Redesigning a minibinder for coatomer subunit delta

The target is coatomer subunit delta from rosids, possibly a single domain of it: MVVLAASIVSKSGKALVSRQYVDMSRIRIEGLLAAFPKLVGMGKQHTYIETENVRYVYQPIESLFLLLVTTKKSNILEDLRTLTMISKLVHEYSMSLDEEGIGRANFELNFAFDEVISLGYKESVTVA

The starting binder has 67 residues: SPQERREEALLEELRAAVRSGSLERVERALAAMGQYREGGVAWANSKLSPRAFREAARLYRQFKRAQ

Backbone model:
């Protein structure tokens, strides 16, 4: 899998919803999400930002960010299409595109992310 | 298979939780599947098969509509 996580975060990097597709600690994923707004504030990129270890593919959604955290080897065009599809689902499930509206739909959004990513590609495999 | 049996048991518990109408029971069943709320954030690290995941999503939507 080349997508590590799909998340909705505030402009400050506070996670509201996060679905991870690889094994990583909560501290790790929280750190990745918290680092993101600092990078966007530096104005380096239009739709994605690469670091030494990961790529952030993102779009603003009103006062929030919709974000895919990927490996640097991920197909950026596919990820941008995935992000667009997920954006449509966020609008569908959320009564408002702020912390309150996202919070009310939080579990539904986590399930919806897998509808899109399961249809695209997914690295994680459940094992007994 | 062992994995299929485990997934079916998780789904069976979620179905029972949804039938009961209890939010607490539904959230416990979801947490067992890797879908949980902590610190005001909905986290998901589930490794269910795509089939089992879609069924879980269907059941949760059923629950929410009944709320």
């Amino acid at each position: 899998m080349v997508v590590l996580a799909a998340s909705i975060v505030s402009k400050s990097g506070k996670a509201l919803v996060s679905r991870q597709y690889v094994d990583m600690s909560r501290i790790r994923i929280e750190g990745l999400l918290a680092a993101f707004p600092k990078l966007v504030g530096m104005g380096k990129q239009h739709t994605y930002i690469e670091t030494e270890n990961v790529r952030y593919v993102y779009q603003p959604i009103e006062s929030l960010f919709l974000l895919l955290v990927t490996t640097k080897k991920s197909n950026i065009l596919e990820d941008l299409r995935t992000l667009t599809m997920i954006s449509k689902l966020v609008h569908e499930y959320s009564m408002s595109l702020d912390e309150e509206g996202i919070g009310r739909a939080n579990f539904e959004l986590n399930f919806a992310f897998d509808e899109v990513i399961s249809l695209g590609y997914k690295e994680s495999v459940t094992v007994a | 298979s062992p994995q299929e049996r485990r997934e079916e048991a998780l789904l069976e518990e979620l179905r029972a939780a949804v039938r009961s109408g209890s939010l607490e029971r539904v959230e416990r069943a979801l947490a067992a599947m890797g879908q949980y709320r902590e610190g005001g954030v909905a986290w998901a690290n589930s490794k269910l098969s795509p089939r089992a995941f879609r069924e879980a999503a269907r059941l949760y939507r059923q629950f929410k509509r009944a709320q």

The site combines a target strand, Leu16 to Gln20, with a helical face bearing Phe107 and Phe111. The binder pairs its second strand with the first feature and covers the second with its helices and first strand. All structures and binding effects here are computed, and none is measured. Each round makes replacements in the template, the best design so far.

Round 1 tries A57R, where the binder's third helix rests on target Phe111. Going by predicted binding, keep or toss? Toss, as it worsens greatly. Arg57 still touches Phe111 and adds a salt bridge to target Glu115, but binder Trp43, Asn45 and Ala56 lose contacts. The long side chain probably crowds a close fit.

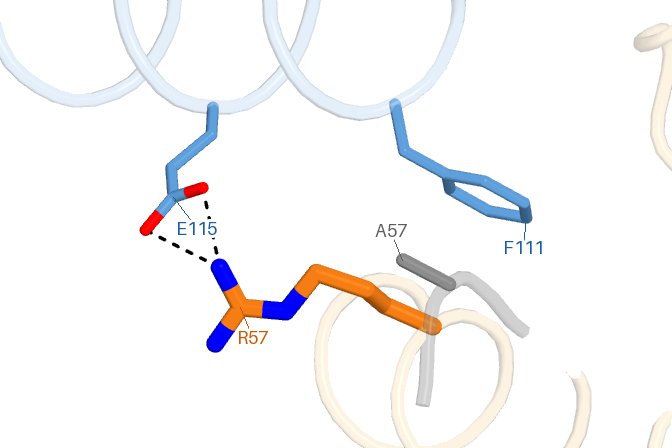
A57R beside target Phe111 and Glu115, with the old side chain gray, the new one orange and target residues blue. Each close-up shows one of several predicted models, with close polar atoms joined by dashes; the discussion ignores those that don't recur across predictions.

Round 2 combines Y36S, A42S and W43Y. Binder Tyr36 hydrogen-bonds to target Arg26, Ala42 pairs with the target strand, and Trp43 lies against target Ala15, Ser18, Arg26, Ile29 and Glu30. Is this variant predicted to bind worse than the template? Yes, worse. The pose shifts, Ser36 only grazes Phe107, Ser42 pairs with Ser18 alone, and Tyr43 retains just Arg26. Lost aromatic surface is a plausible cause, though no single replacement can be blamed.

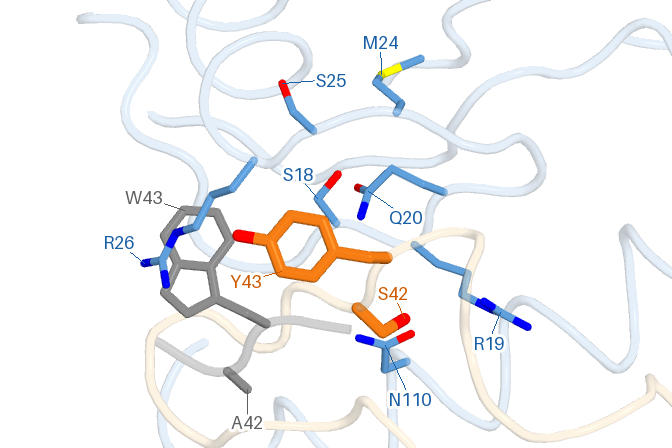
W43Y and A42S near target Ser18, Arg19 and Arg26, with the old binder laid onto the new pose.

Round 3 makes Q3S in the binder's first helix, where Gln3 has no lasting target contact. What is the expected consequence for binding? It is about unaltered. Ser3 makes no stable contact either, and the template stays.

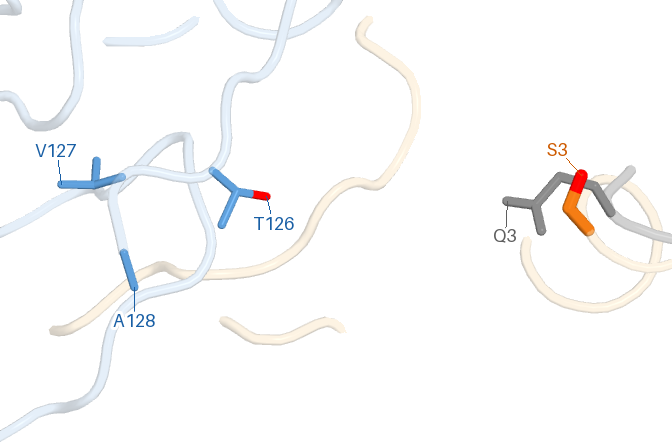
Q3S with target Thr126, Val127 and Ala128.

Round 4 tries F53K, replacing a third-helix ring that lies against target Phe111 and Asp114. How would you describe the predicted impact on binding? Positive, and this becomes the template. Lys53 forms a salt bridge with Asp114, which seems to outweigh losing the Phe111 contact and approaching the like charge of target Arg19.

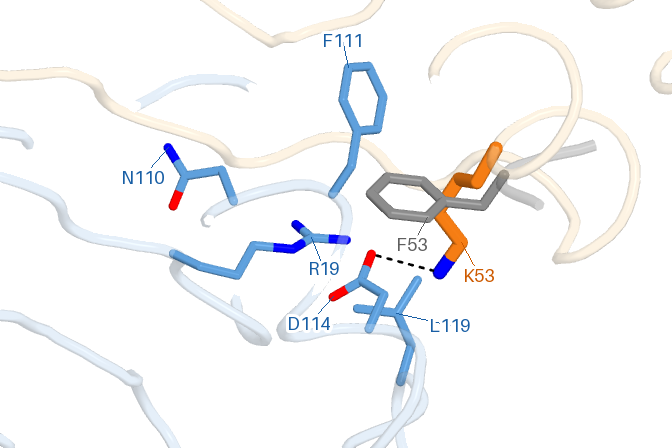
F53K among target Arg19, Phe111 and Asp114.

Round 5 combines L30I, Y36L and K64I. Binder Leu30 touches target Phe107 and Phe111, Tyr36 hydrogen-bonds to Arg26, and Lys64 engages the Arg104 backbone and Glu108. If the binder carried all three, would predicted binding get stronger? No, it would weaken sharply. No reliable pose emerges, so new contacts cannot be read. Removing two polar anchors while reshaping a packing residue may be too much, but their shares are unknown.

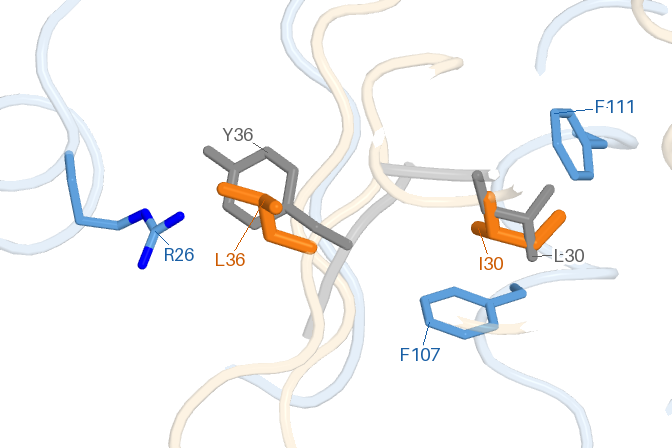
L30I and Y36L with target Arg26, Phe107 and Phe111.

Round 6 makes R37A in the binder's first strand, where Arg37 hydrogen-bonds to target Asn106 and leans on Phe107. Does it leave modelled binding intact? No, it impairs it, and the template stays. Ala37 still reaches Phe107, but the hydrogen bond goes. Either that bond or the side chain's bulk could account for the loss.

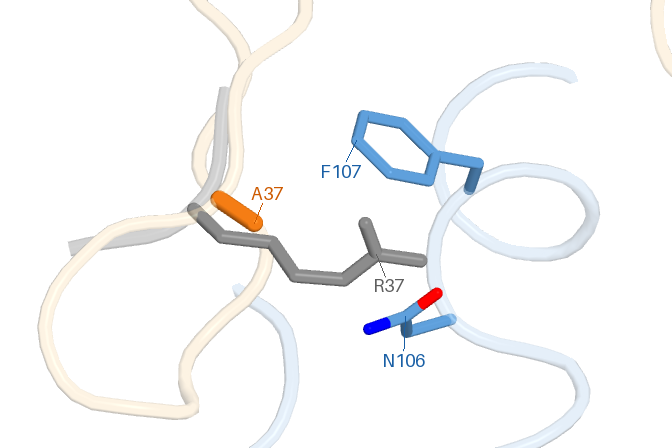
R37A beside target Asn106 and Phe107.

Round 7 tries R37I on the same arginine, with its Asn106 and Phe107 contacts. For predicted binding, keep or toss? Either, since it is about the same, and Arg37 stays. Ile37 touches Phe107 and, like alanine, lacks the hydrogen bond. This suggests that enough nonpolar bulk against the ring can do the job without it.

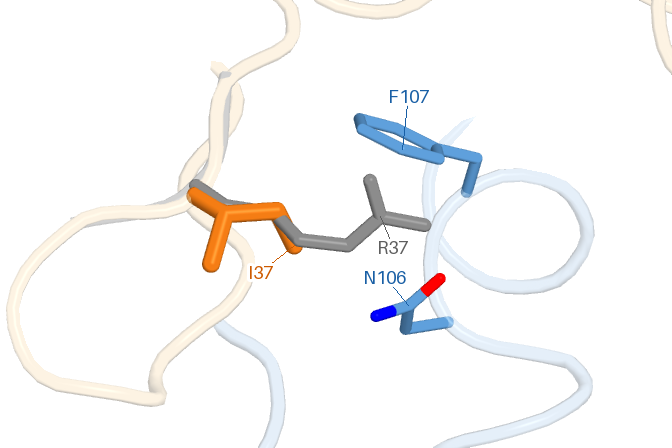
R37I beside target Asn106 and Phe107.

Round 8 makes Y60L, where the binder's third helix meets target Phe107 and Glu108. Is the variant expected to bind worse than the template? Yes, so Tyr60 remains. Leu60 touches both residues and Phe111 too, while binder Arg37 loses its bond to Asn106. The contacts do not clearly explain the result, though a flat ring may fit this aromatic surface better.

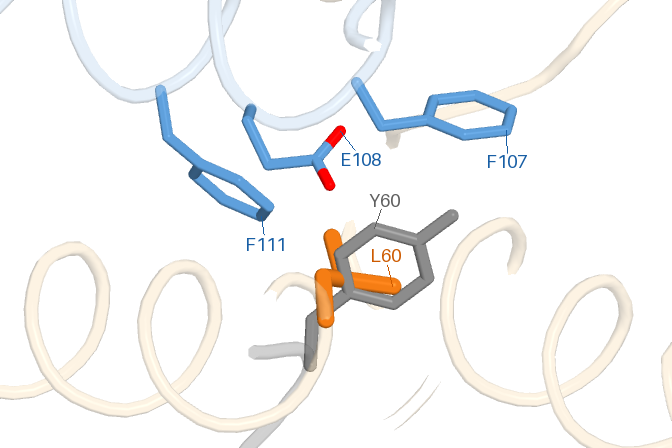
Y60L against target Phe107, Glu108 and Phe111.

Round 9 tries K47R in a binder loop, where Lys47 forms a salt bridge with target Asp23. What is the computed consequence for binding? Essentially none, and Lys47 stays. Arginine supplies the same charge and makes the same bridge.

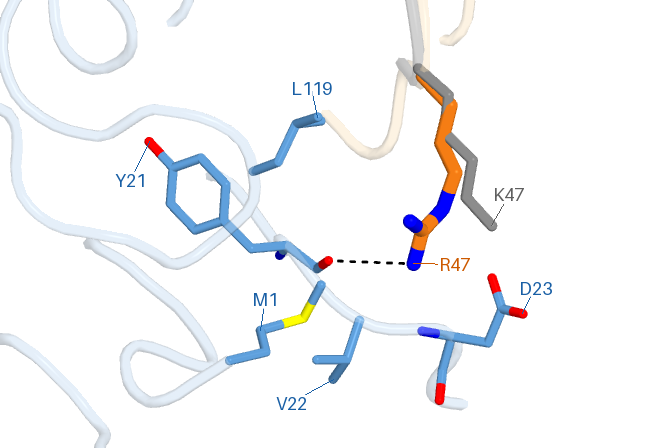
K47R near target Tyr21, Val22 and Asp23.

Round 10 makes A44D in the binder's second strand. Ala44 pairs through its backbone with target Ser18 and Gln20 and touches Arg19 and Asn110. How would you describe the predicted impact on binding? Positive, so Asp44 joins Lys53 in the template. It preserves the pairing and adds a salt bridge to Arg19, which likely outweighs the nearby negative charge of target Asp114. Binder Lys53 and Tyr60 also regain contact with Phe111.

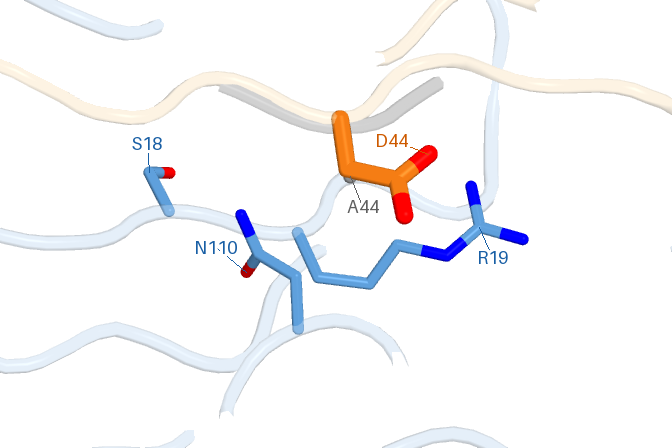
A44D with target Ser18, Arg19 and Asn110.

Round 11 tries A56D, at a third-helix alanine resting on target Phe111. If the binder carried it, would predicted binding get stronger? No, it would be far weaker, and the variant is dropped. It yields no trustworthy pose. A short carboxylate is probably ill suited to lying against a nonpolar ring flanked by target acids such as Glu108 and Glu115.

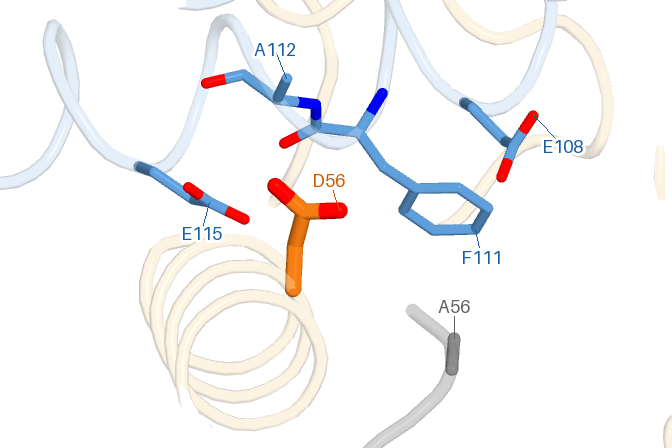
A56D near target Glu108, Phe111 and Glu115, with the variant laid onto the template's pose.

Round 12 combines Q35L, A56R and K64R. Binder Gln35 touches target Phe107, Ala56 touches Phe111, and Lys64 hydrogen-bonds to the Arg104 backbone. Do they leave expected binding intact? Yes, essentially untouched, and none is carried forward. Leu35 reaches Phe107, Asn110 and Phe111. Arg56 keeps Phe111 and bridges to Asp114, though close to target Arg19, while Arg64 bridges to Glu108. Gains and losses may cancel, but position 56 evidently has room for a long side chain here, suggesting that aspartate's trouble is its charge.

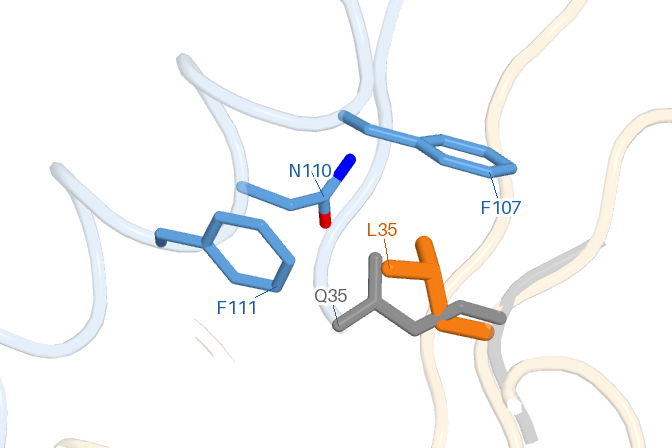
Q35L with target Phe107, Asn110 and Phe111.

Round 13 makes K47P, replacing the binder lysine that bridges to target Asp23. On predicted binding, keep or toss? Either, as it hardly changes, and the template stays. Pro47 has no persistent target contact, so this loop salt bridge appears to contribute little.

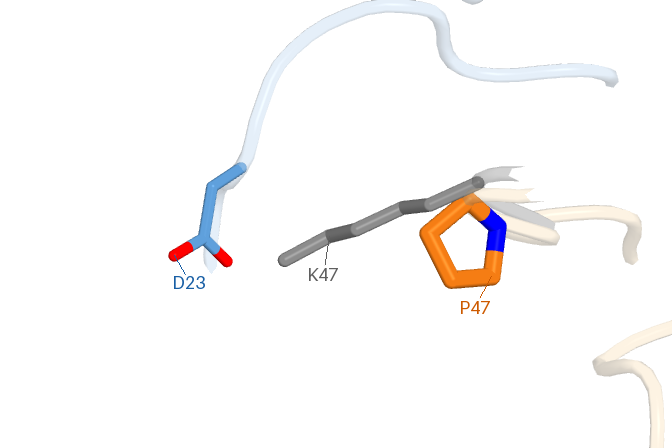
K47P near target Asp23.

Round 14 combines A16R, Q35I and A42V. Binder Ala16 has no steady contact, Gln35 touches target Phe107, and Ala42 pairs with target Leu16 and Ser18 while touching Asn106 and Phe107. Is the variant predicted to bind worse than the template? No, it is better, and all three are carried forward. Arg16 makes no lasting contact, Ile35 covers both Phe107 and Phe111, and Val42 keeps the pairing while packing against Asn110 as well. Isoleucine and valine favor strands and add nonpolar surface, which may explain the gain, but no replacement is tested alone.

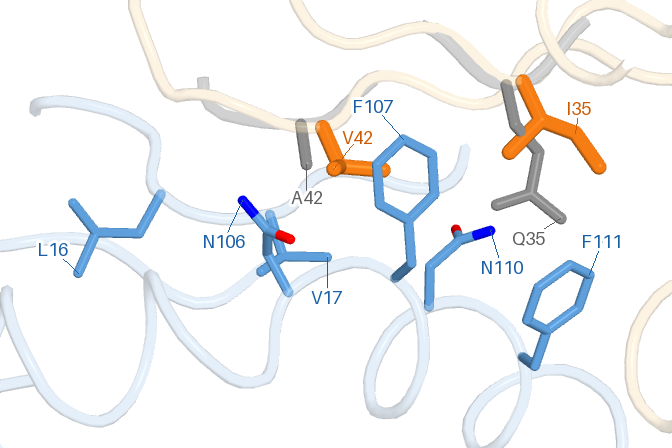
A42V and Q35I with target Leu16, Asn106, Phe107, Asn110 and Phe111.

Round 15 tries K47H, again at the binder lysine paired with target Asp23. What is the modelled consequence for binding? It is about unchanged, and Lys47 stays. His47 hydrogen-bonds to Asp23 instead, which fits a position that seems indifferent to its side chain.

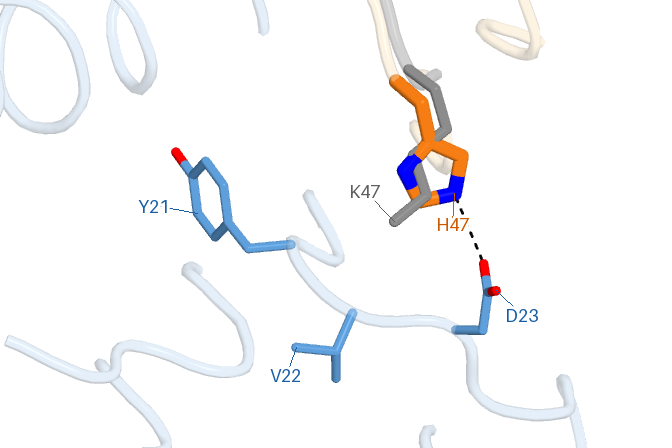
K47H near target Tyr21, Val22 and Asp23.

Round 16 makes D44S. Besides its strand pairing, binder Asp44 bridges to target Arg19 and hydrogen-bonds to Asn110. How would you describe the predicted impact on binding? Negative, so Asp44 remains. Ser44 keeps the pairing but loses both side-chain bonds, and binder Val42 loses its backbone bond to target Leu16. Since aspartate outperforms both alanine and serine, its charge is the likely advantage.

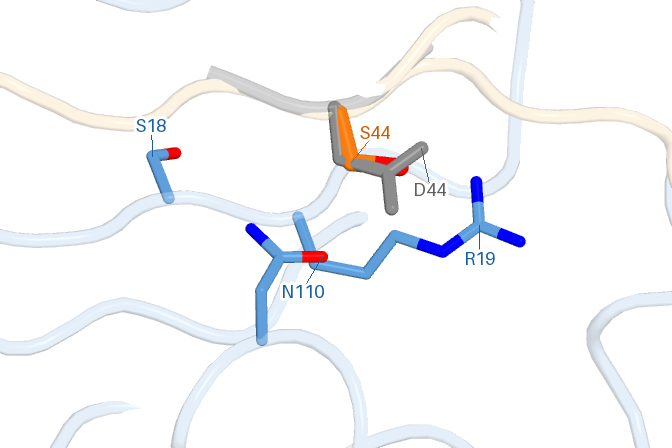
D44S with target Ser18, Arg19 and Asn110.

The best design is the template from round 14, carrying A16R, Q35I, A42V, A44D and F53K. It has a confidently modelled interface and is predicted to bind far better than the start: SPQERREEALLEELRRAVRSGSLERVERALAAMGIYREGGVVWDNSKLSPRAKREAARLYRQFKRAQ

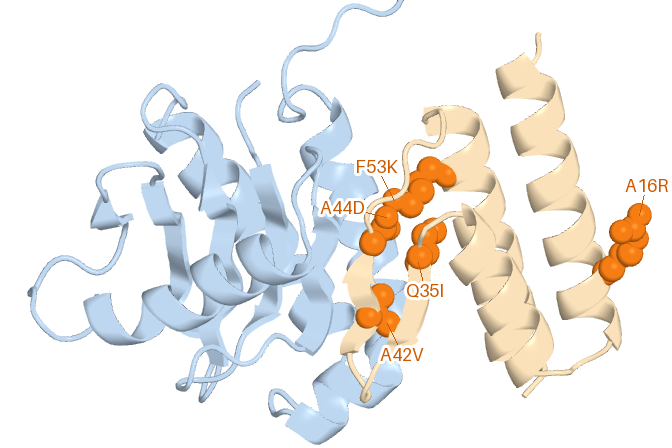
The final complex, with the target pale blue, the binder pale orange and side chains that differ from the start as orange spheres.

The predictions favor a binder whose residues 42 to 44 pair with the target strand from Leu16 to Gln20, with an acid at 44 for target Arg19 and a lysine at 53 for target Asp114. They also favor close cover of target Phe107 and Phe111: tyrosine at binder position 60, a substantial side chain at 37, alanine at 57 and, on joint evidence only, isoleucine at 35 and valine at 42. Binder Tyr36 and Trp43 seem worth keeping around target Arg26, though they are changed only in groups. Positions 3 and 47 tolerate the replacements tried.

The predictions argue against an acid at 56, arginine at 57, and trimming the side chains at 37 to alanine or 60 to leucine. A new salt bridge appears to help this target only where the surrounding packing can accommodate it.